Minibinder variants against a nitroreductase domain-containing protein

The target is a nitroreductase domain-containing protein.

Target sequence: MIRSLLFISALIASSVNSLAFTNPATLRRSVARFTDAPVDSTVVDAALEAAILAPNHFMSEPWRFYIPGPQTTASLCNLNPEKTKMFEKVPNWLVVTMKSENEKHSKLWLEDLSAVSCAVQNFMTSLAGEGVGSKWMTGALGSPPEAILGTVKAGEGEELVAAVWFGIPEKELEGAKAPPRKLGVAGTLTKLD

Starting binder sequence: NKEEKLEIAKEVMEEALEYVKAYEVDEKVIEKLEKYMDKYLKKLAESDDFKKVLEKFVSDIEEDEDFDDNIYNAAEYVEDMIDYKIKKKLG

Co-folded model of the target and the binder:
């Protein structure tokens, strides 16, 4: 009886440990090199559903998402002629904007920007959980935000937050080392009474 | 002025190199990256168009199969941070 319970407990613990999944937040890396393999549209749809779960979600929903098709992607790649060849290797883009009714740099505007940033991170983390790599592109695109906004035909009052590259990475996410954090948790956490 | 811009560029490249070294990449890969950085510091010294030179630096690193995405991302950091610091300090 006792021996059998210990075996069952060890098997259950072993099964839980072998079924233990890697936290997607620890898998996410800034991936720039992708294969030409397609990303399952259900994985993208699930990542967008995760994105809209970001806080500040039910009252403002300040995020706007644009998935360019082949023509729009070609236009995005050509916005910076010096990098067109490099950008054309990227199979998928998501352009994320903020539509905020609040005064720029106001408290509520900053909360809208924070919400959209959380949505982008949720999107990327959800992709990482399915083995899909991503990268948050910023100034390295070398194009003014207005050109990107015009290319995706963003509405009036929208501001660019992110262009996200994504796809099946050439090197698997599992086992990749994250860049070290200089301060880490120890250097950024204060426990108070 | 040009000398201040070059000092910014050298400082940013040294910071990026320290990040790369923290990944424990192959010593030959580190030496190769150092050679790219030295090459492009010389090109920056000879150019009035830092942005174009740094875009080529990033492109060359992206094309090199010995460099992984972490090194490519470090090169993009160099490009972005040099531009940012020049504009903030000198602009």
């Amino acid at each position: 009886m006792i021996r059998s319970l210990l075996f069952i407990s060890a098997l259950i613990a072993s099964s839980v440990n072998s079924l233990a999944f890697t936290n997607p937040a620890t898998l996410r890396r800034s991936v720039a090199r992708f294969t030409d393999a397609p990303v399952d549209s259900t994985v993208v749809d699930a990542a967008l559903e995760a994105a809209i779960l970001a806080p500040n979600h039910f009252m403002s929903e300040p995020w706007r998402f644009y998935i360019p098709g082949p023509q729009t992607t070609a236009s995005l790649c050509n916005l910076n002629p010096e990098k067109t060849k490099m950008f054309e290797k990227v199979p998928n883009w998501l352009v994320v904007t903020m539509k905020s009714e609040n005064e720029k740099h106001s408290k509520l505007w900053l909360e809208d920007l924070s919400a959209v940033s959380c949505a982008v991170q949720n999107f990327m983390t959800s992709l990482a959980g399915e083995g899909v790599g991503s990268k948050w592109m910023t100034g390295a695109l070398g194009s003014p935000p207005e050109a990107i906004l015009g290319t995706v035909k963003a509405g009036e009052g929208e501001e660019l937050v992110a262009a996200v590259w994504f796809g099946i990475p050439e090197k698997e996410l599992e086992g990749a080392k994250a860049p070290p954090r200089k301060l880490g948790v120890a250097g950024t956490l204060t426990k108070l009474d | 002025n040009k000398e201040e811009k070059l000092e910014i560029a050298k400082e940013v490249m040294e910071e990026a190199l320290e990040y790369v070294k923290a990944y424990e990449v192959d010593e030959k890969v580190i030496e190769k990256l150092e050679k790219y950085m030295d090459k492009y510091l010389k090109k920056l010294a000879e150019s009035d168009d830092f942005k174009k030179v740094l875009e080529k630096f990033v492109s060359d690193i992206e094309e090199d199969e010995d460099f992984d995405d972490n090194i490519y991302n470090a090169a993009e950091y160099v490009e972005d941070m040099i531009d940012y610091k020049i504009k903030k300090k000198l602009g």

Every structure here is predicted, and every verdict on binding is computed from those models rather than measured.

The first step is N73S, in helix 4 of the binder, where the asparagine hydrogen bonds to target K135 and the backbone of target S30. With this mutation, the binder is predicted to bind far less readily. The model cannot place it reliably on the target; serine may be too small or too mobile to stand in for the amide. The starting design remains the current lead.

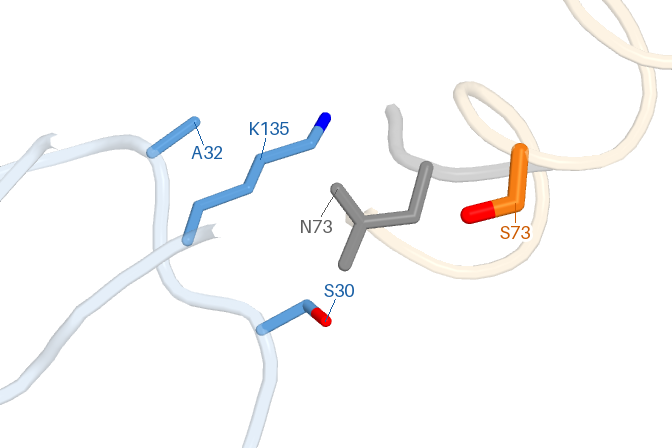
Binder mutation N73S, with the old side chain in gray, the new one in orange, and target S30, A32 and K135 in blue. These views use one predicted model apiece and draw its polar contacts as dashes; the text counts only contacts that most of the models share.

D69W changes a helix 4 aspartate that lies against target V31, A32 and R33, hydrogen bonds to the backbone of A32 and R33, and forms a salt bridge with R33. In the prediction, this form performs far worse than the current lead. No dependable binding mode emerges. An indole cannot accept backbone hydrogen bonds as a carboxylate does, and it probably crowds the target loop too.

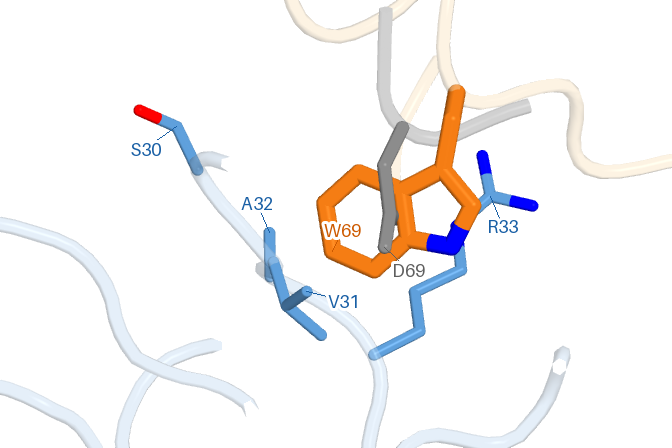
The D69W variant laid onto the earlier design's pose, beside target S30, V31, A32 and R33.

Further along helix 4, D80Y replaces an aspartate that rests on target G139 and A140 and hydrogen bonds to the A140 backbone. Its computed binding is judged equivalent, so the lead stays. The tyrosine touches G139 and the binder shifts, losing some contacts while forming others, including salt bridges from binder E62 to target R33 and binder D66 to target K171. The gains and losses may roughly cancel.

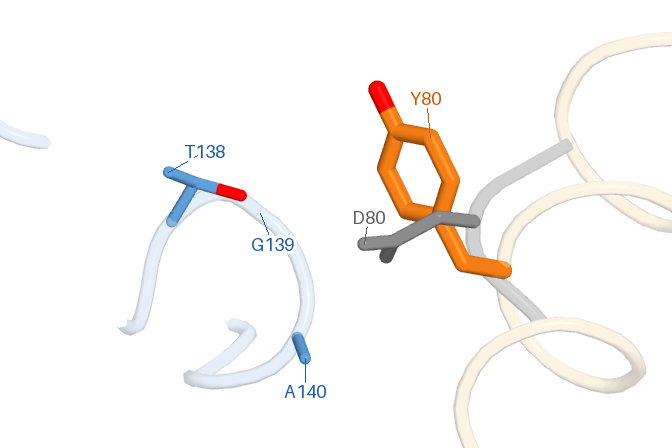
Binder mutation D80Y with target T138, G139 and A140.

Y72W enlarges a helix 4 ring that sits against target A32 and M86. Modeling suggests that the binder loses affinity. Its placement is too uncertain to read contacts from, but a reasonable guess is that tryptophan needs more room than this spot offers.

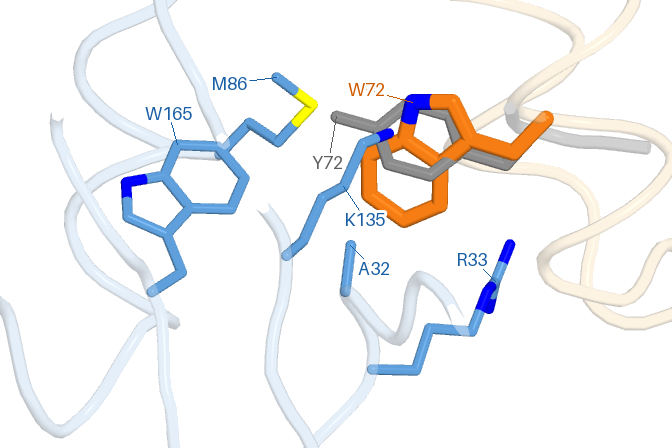
Binder mutation Y72W among target A32, R33, M86, K135 and W165.

In helix 3, E62A removes a glutamate that pairs with target K89, leans on target M86 and makes a backbone hydrogen bond to target R33. The binder is expected to bind as before, and the mutation is not kept. Alanine retains the backbone bond and the M86 contact, so the lost salt bridge seems to be worth little, as is common for charge pairs exposed to water.

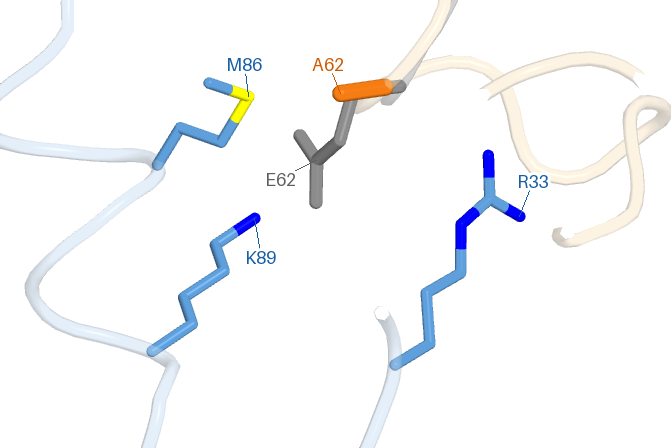
Binder mutation E62A with target R33, M86 and K89.

F67Y adds a hydroxyl to a binder loop residue that engages target R33 through a backbone hydrogen bond. This form is predicted to perform worse than the current lead. It has no trustworthy pose, and the contacts do not explain the drop, since tyrosine could make the same backbone bond.

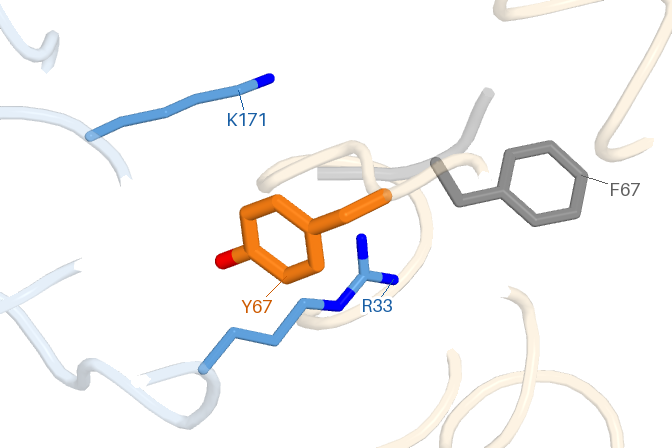
The F67Y variant laid onto the earlier design's pose, near target R33 and K171.

N73D returns to the binder asparagine that links target S30 and K135, keeping its shape but adding a charge. Set against the current lead, its modeled binding is judged far worse. The binder finds no settled position. Although aspartate might pair with the lysine, it cannot donate a hydrogen bond, and its charge may be costly to bury near binder D69 and E76.

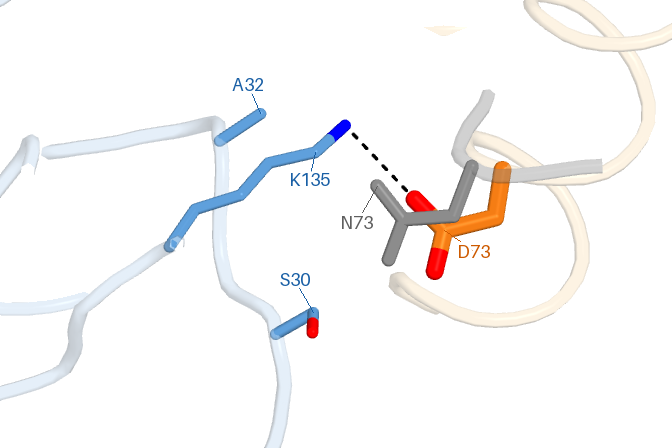
Binder mutation N73D with target S30, A32 and K135.

Over in helix 1, Y23F takes the hydroxyl off a ring that lies on target P179 and P180. The models suggest that affinity is retained, and the lead is unchanged. Phenylalanine covers target A178, P179 and P180 and makes a backbone hydrogen bond to target K177. Aromatic rings sit well on prolines, and the hydroxyl appears dispensable.

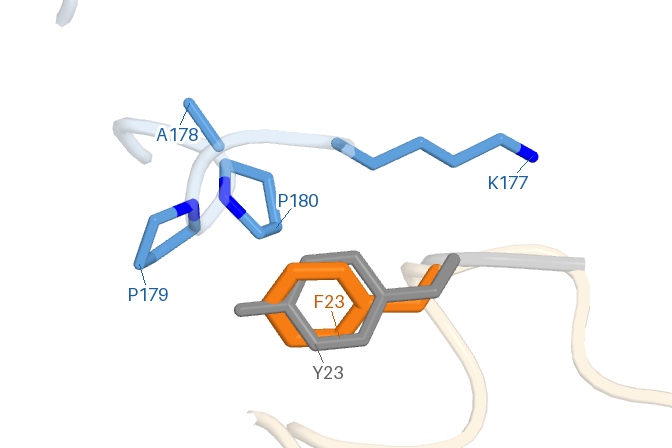
Binder mutation Y23F alongside target K177, A178, P179 and P180.

E62L puts a hydrophobic side chain in place of the helix 3 glutamate that contacts target R33, M86 and K89. The binder is predicted to bind about as readily as before, so glutamate stays. Leucine keeps the backbone bond and rests against R33 and M86, without the K89 salt bridge. Together with the alanine result, this suggests that the side chain here matters little.

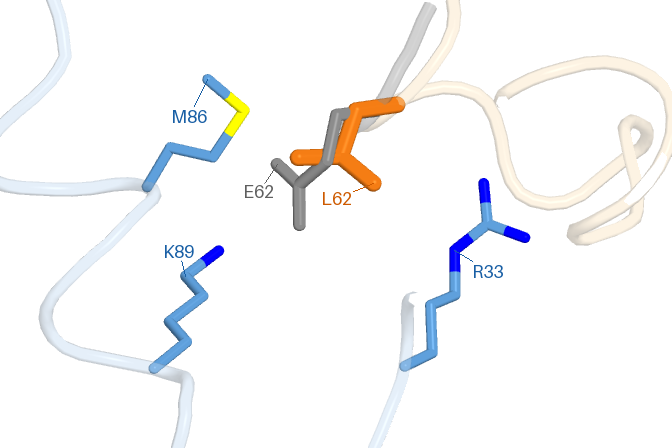
Binder mutation E62L with target R33, M86 and K89.

E55S shortens a helix 3 glutamate that hydrogen bonds to target N80 and presses against target E82 and K83, bringing its negative charge close to that of E82. This form performs better than the current lead in the prediction, and takes its place. Serine still touches E82, while the contacts of binder A22 with target P180 and binder Y23 with target P179 drop away. Relief of the charge repulsion probably outweighs the lost hydrogen bond.

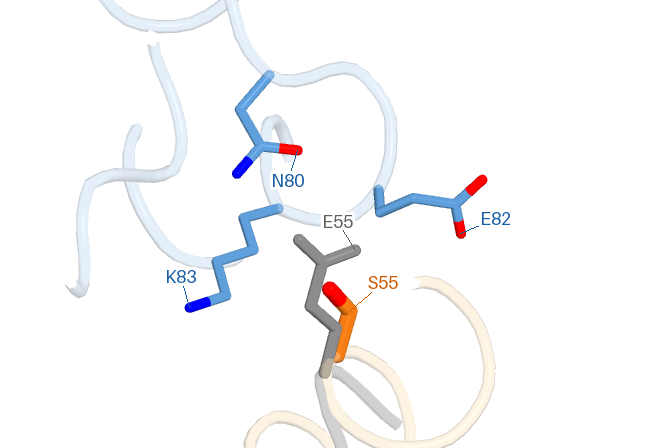
Binder mutation E55S with target N80, E82 and K83.

With S55 in place, the next step is Y19F, at a helix 1 tyrosine that rests on target P179. Its computed binding is judged equivalent, and it is not carried forward. Phenylalanine meets the same proline, so this hydroxyl also seems to contribute little.

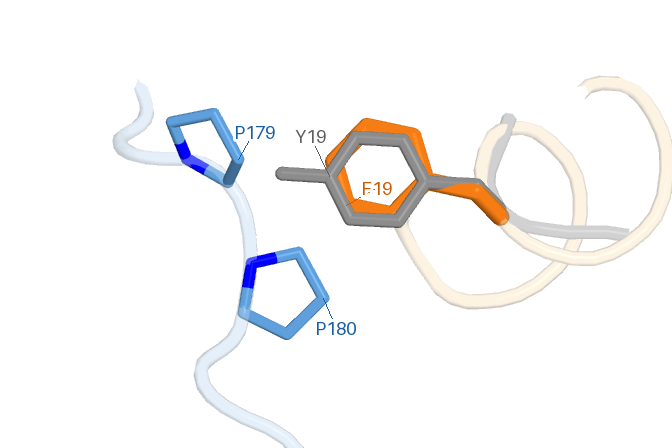
Binder mutation Y19F beside target P179 and P180.

S59V changes a helix 3 serine that only grazes target M86. Modeling suggests that the binder gains affinity, and V59 joins S55 in the current lead. Valine brushes target E82, K83 and M86, contacts too light to explain the gain fully. It may offer a better nonpolar surface to the methionine and the aliphatic stems of the charged residues.

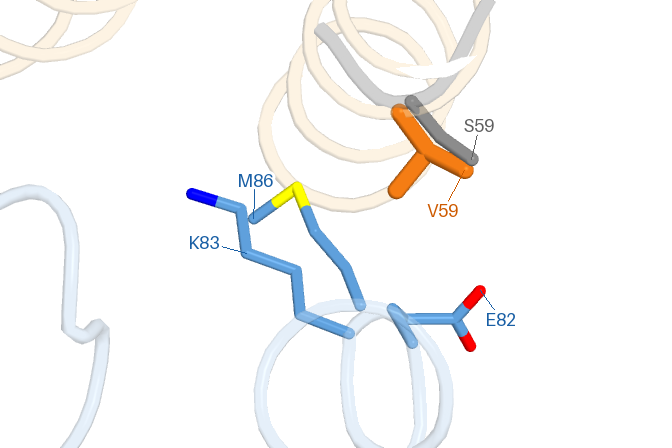
Binder mutation S59V with target E82, K83 and M86.

N73T places a branched alcohol where the helix 4 asparagine bonds to target K135 and the target S30 backbone. The binder is expected to bind as before, and the lead keeps asparagine. Threonine holds K135 but releases S30, while binder D69 gains a salt bridge with target R33 and binder Y72 settles against K135. A neutral partner for the lysine with more bulk than serine may suffice, though serine and aspartate were tried on a different lead.

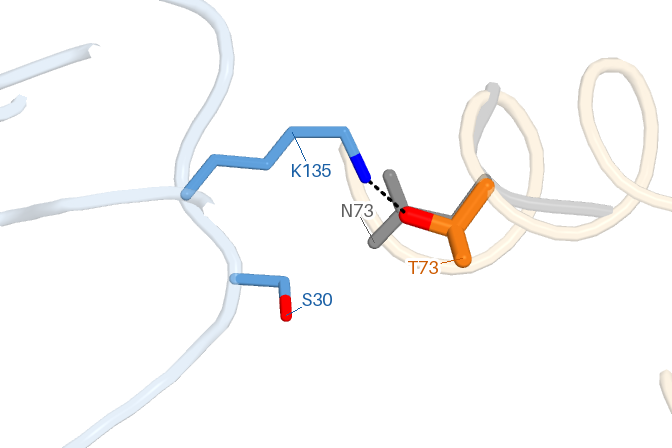
Binder mutation N73T with target S30 and K135.

F67D swaps the binder's loop phenylalanine, with its backbone bond to target R33, for a small acid. This form is predicted to perform worse than the current lead. Aspartate merely skims target R33 and K171, and the backbone bonds to R33 from this position and from binder D64 disappear. Since tyrosine also fares worse, the purely nonpolar ring may help hold the loop in shape.

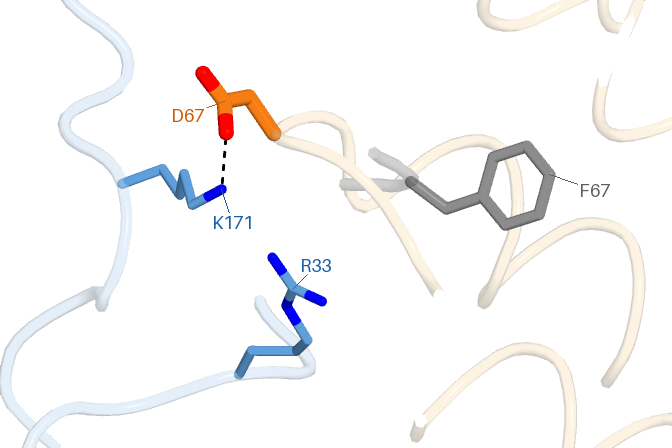
Mutation F67D, with the old binder laid onto the new pose, near target R33 and K171.

I61D alters a helix 3 isoleucine that, in the current lead, also makes a backbone hydrogen bond to target R33. Its modeled binding is judged far worse. Aspartate hardly reaches R33, binder F67 loses its own bond to that arginine, and binder D69 comes off target A32. New contacts, including a salt bridge from binder K56 to target E82, do not compensate. A charge here probably disturbs hydrophobic packing that supports the neighboring binder loop.

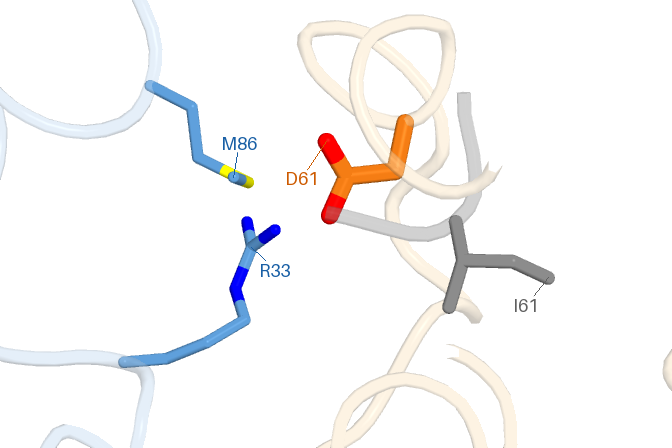
Mutation I61D, with the old binder laid onto the new pose, near target R33 and M86.

Y72I exchanges the helix 4 tyrosine lying against target A32 and M86 for a branched aliphatic residue. The models suggest a large gain in affinity, and this variant becomes the current lead. Isoleucine nestles against target A32 and R33, leaving M86, and binder I61 gives up its backbone bond to R33. Given the loss with tryptophan, a compact hydrophobic group likely fits this target loop better than a broad ring.

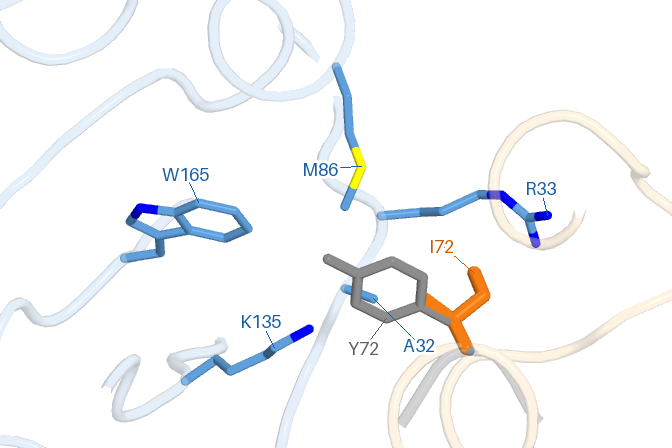
Binder mutation Y72I among target A32, R33, M86, K135 and W165.

Y19A removes the helix 1 ring that sits on target P179. The binder is predicted to bind as readily as before, so the lead stands. Alanine makes no lasting contact with the target. With phenylalanine also neutral, this position appears to carry little of the interface.

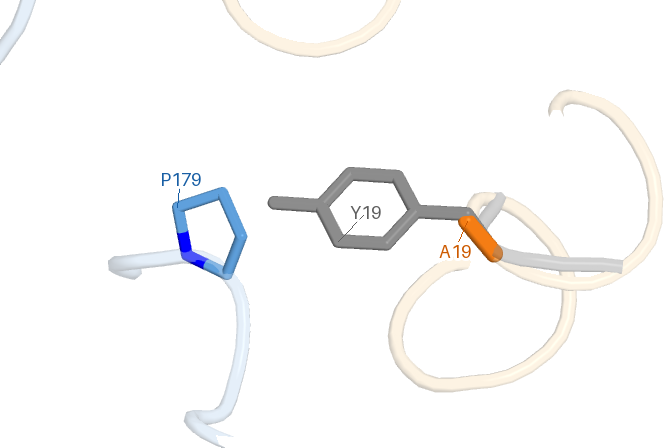
Binder mutation Y19A beside target P179.

The best design overall carries E55S, S59V and Y72I. It is predicted to bind far better than the start, and its interface is modeled with confidence.

Final binder sequence: NKEEKLEIAKEVMEEALEYVKAYEVDEKVIEKLEKYMDKYLKKLAESDDFKKVLSKFVVDIEEDEDFDDNIINAAEYVEDMIDYKIKKKLG

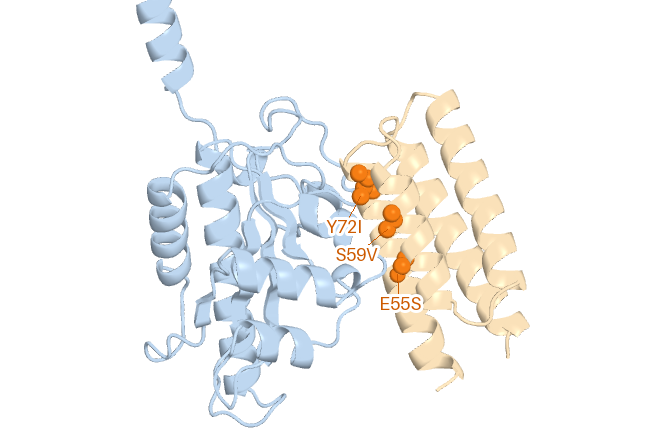
The whole final complex, with the target in pale blue, the binder in pale orange, and side chains that differ from the start as orange spheres.

What the predictions favor above all is a close fit to the target loop from S30 to R33. Binder D69 hydrogen bonds to that loop's backbone, and binder E62, D64 and F67 make backbone bonds to target R33. The models favor keeping aspartate at binder position 69, a compact hydrophobic residue such as isoleucine at 72, and asparagine or threonine at 73 as a neutral partner for target K135. Binder I61 and F67 are best kept, probably because their nonpolar side chains support this arrangement.

Facing target E82, K83 and M86, the predictions prefer a small uncharged residue at binder position 55 and a small hydrophobic one at 59. Binder E76 and E79 form salt bridges with target K135 and K83, respectively, though no step tests their worth. Binder positions 19, 23, 62 and 80 tolerate the mutations tried without improving. The choices to avoid, by these predictions, are tryptophan at 69 or 72, serine or aspartate at 73, aspartate at 61 or 67, tyrosine at 67, and a glutamate at 55 beside target E82.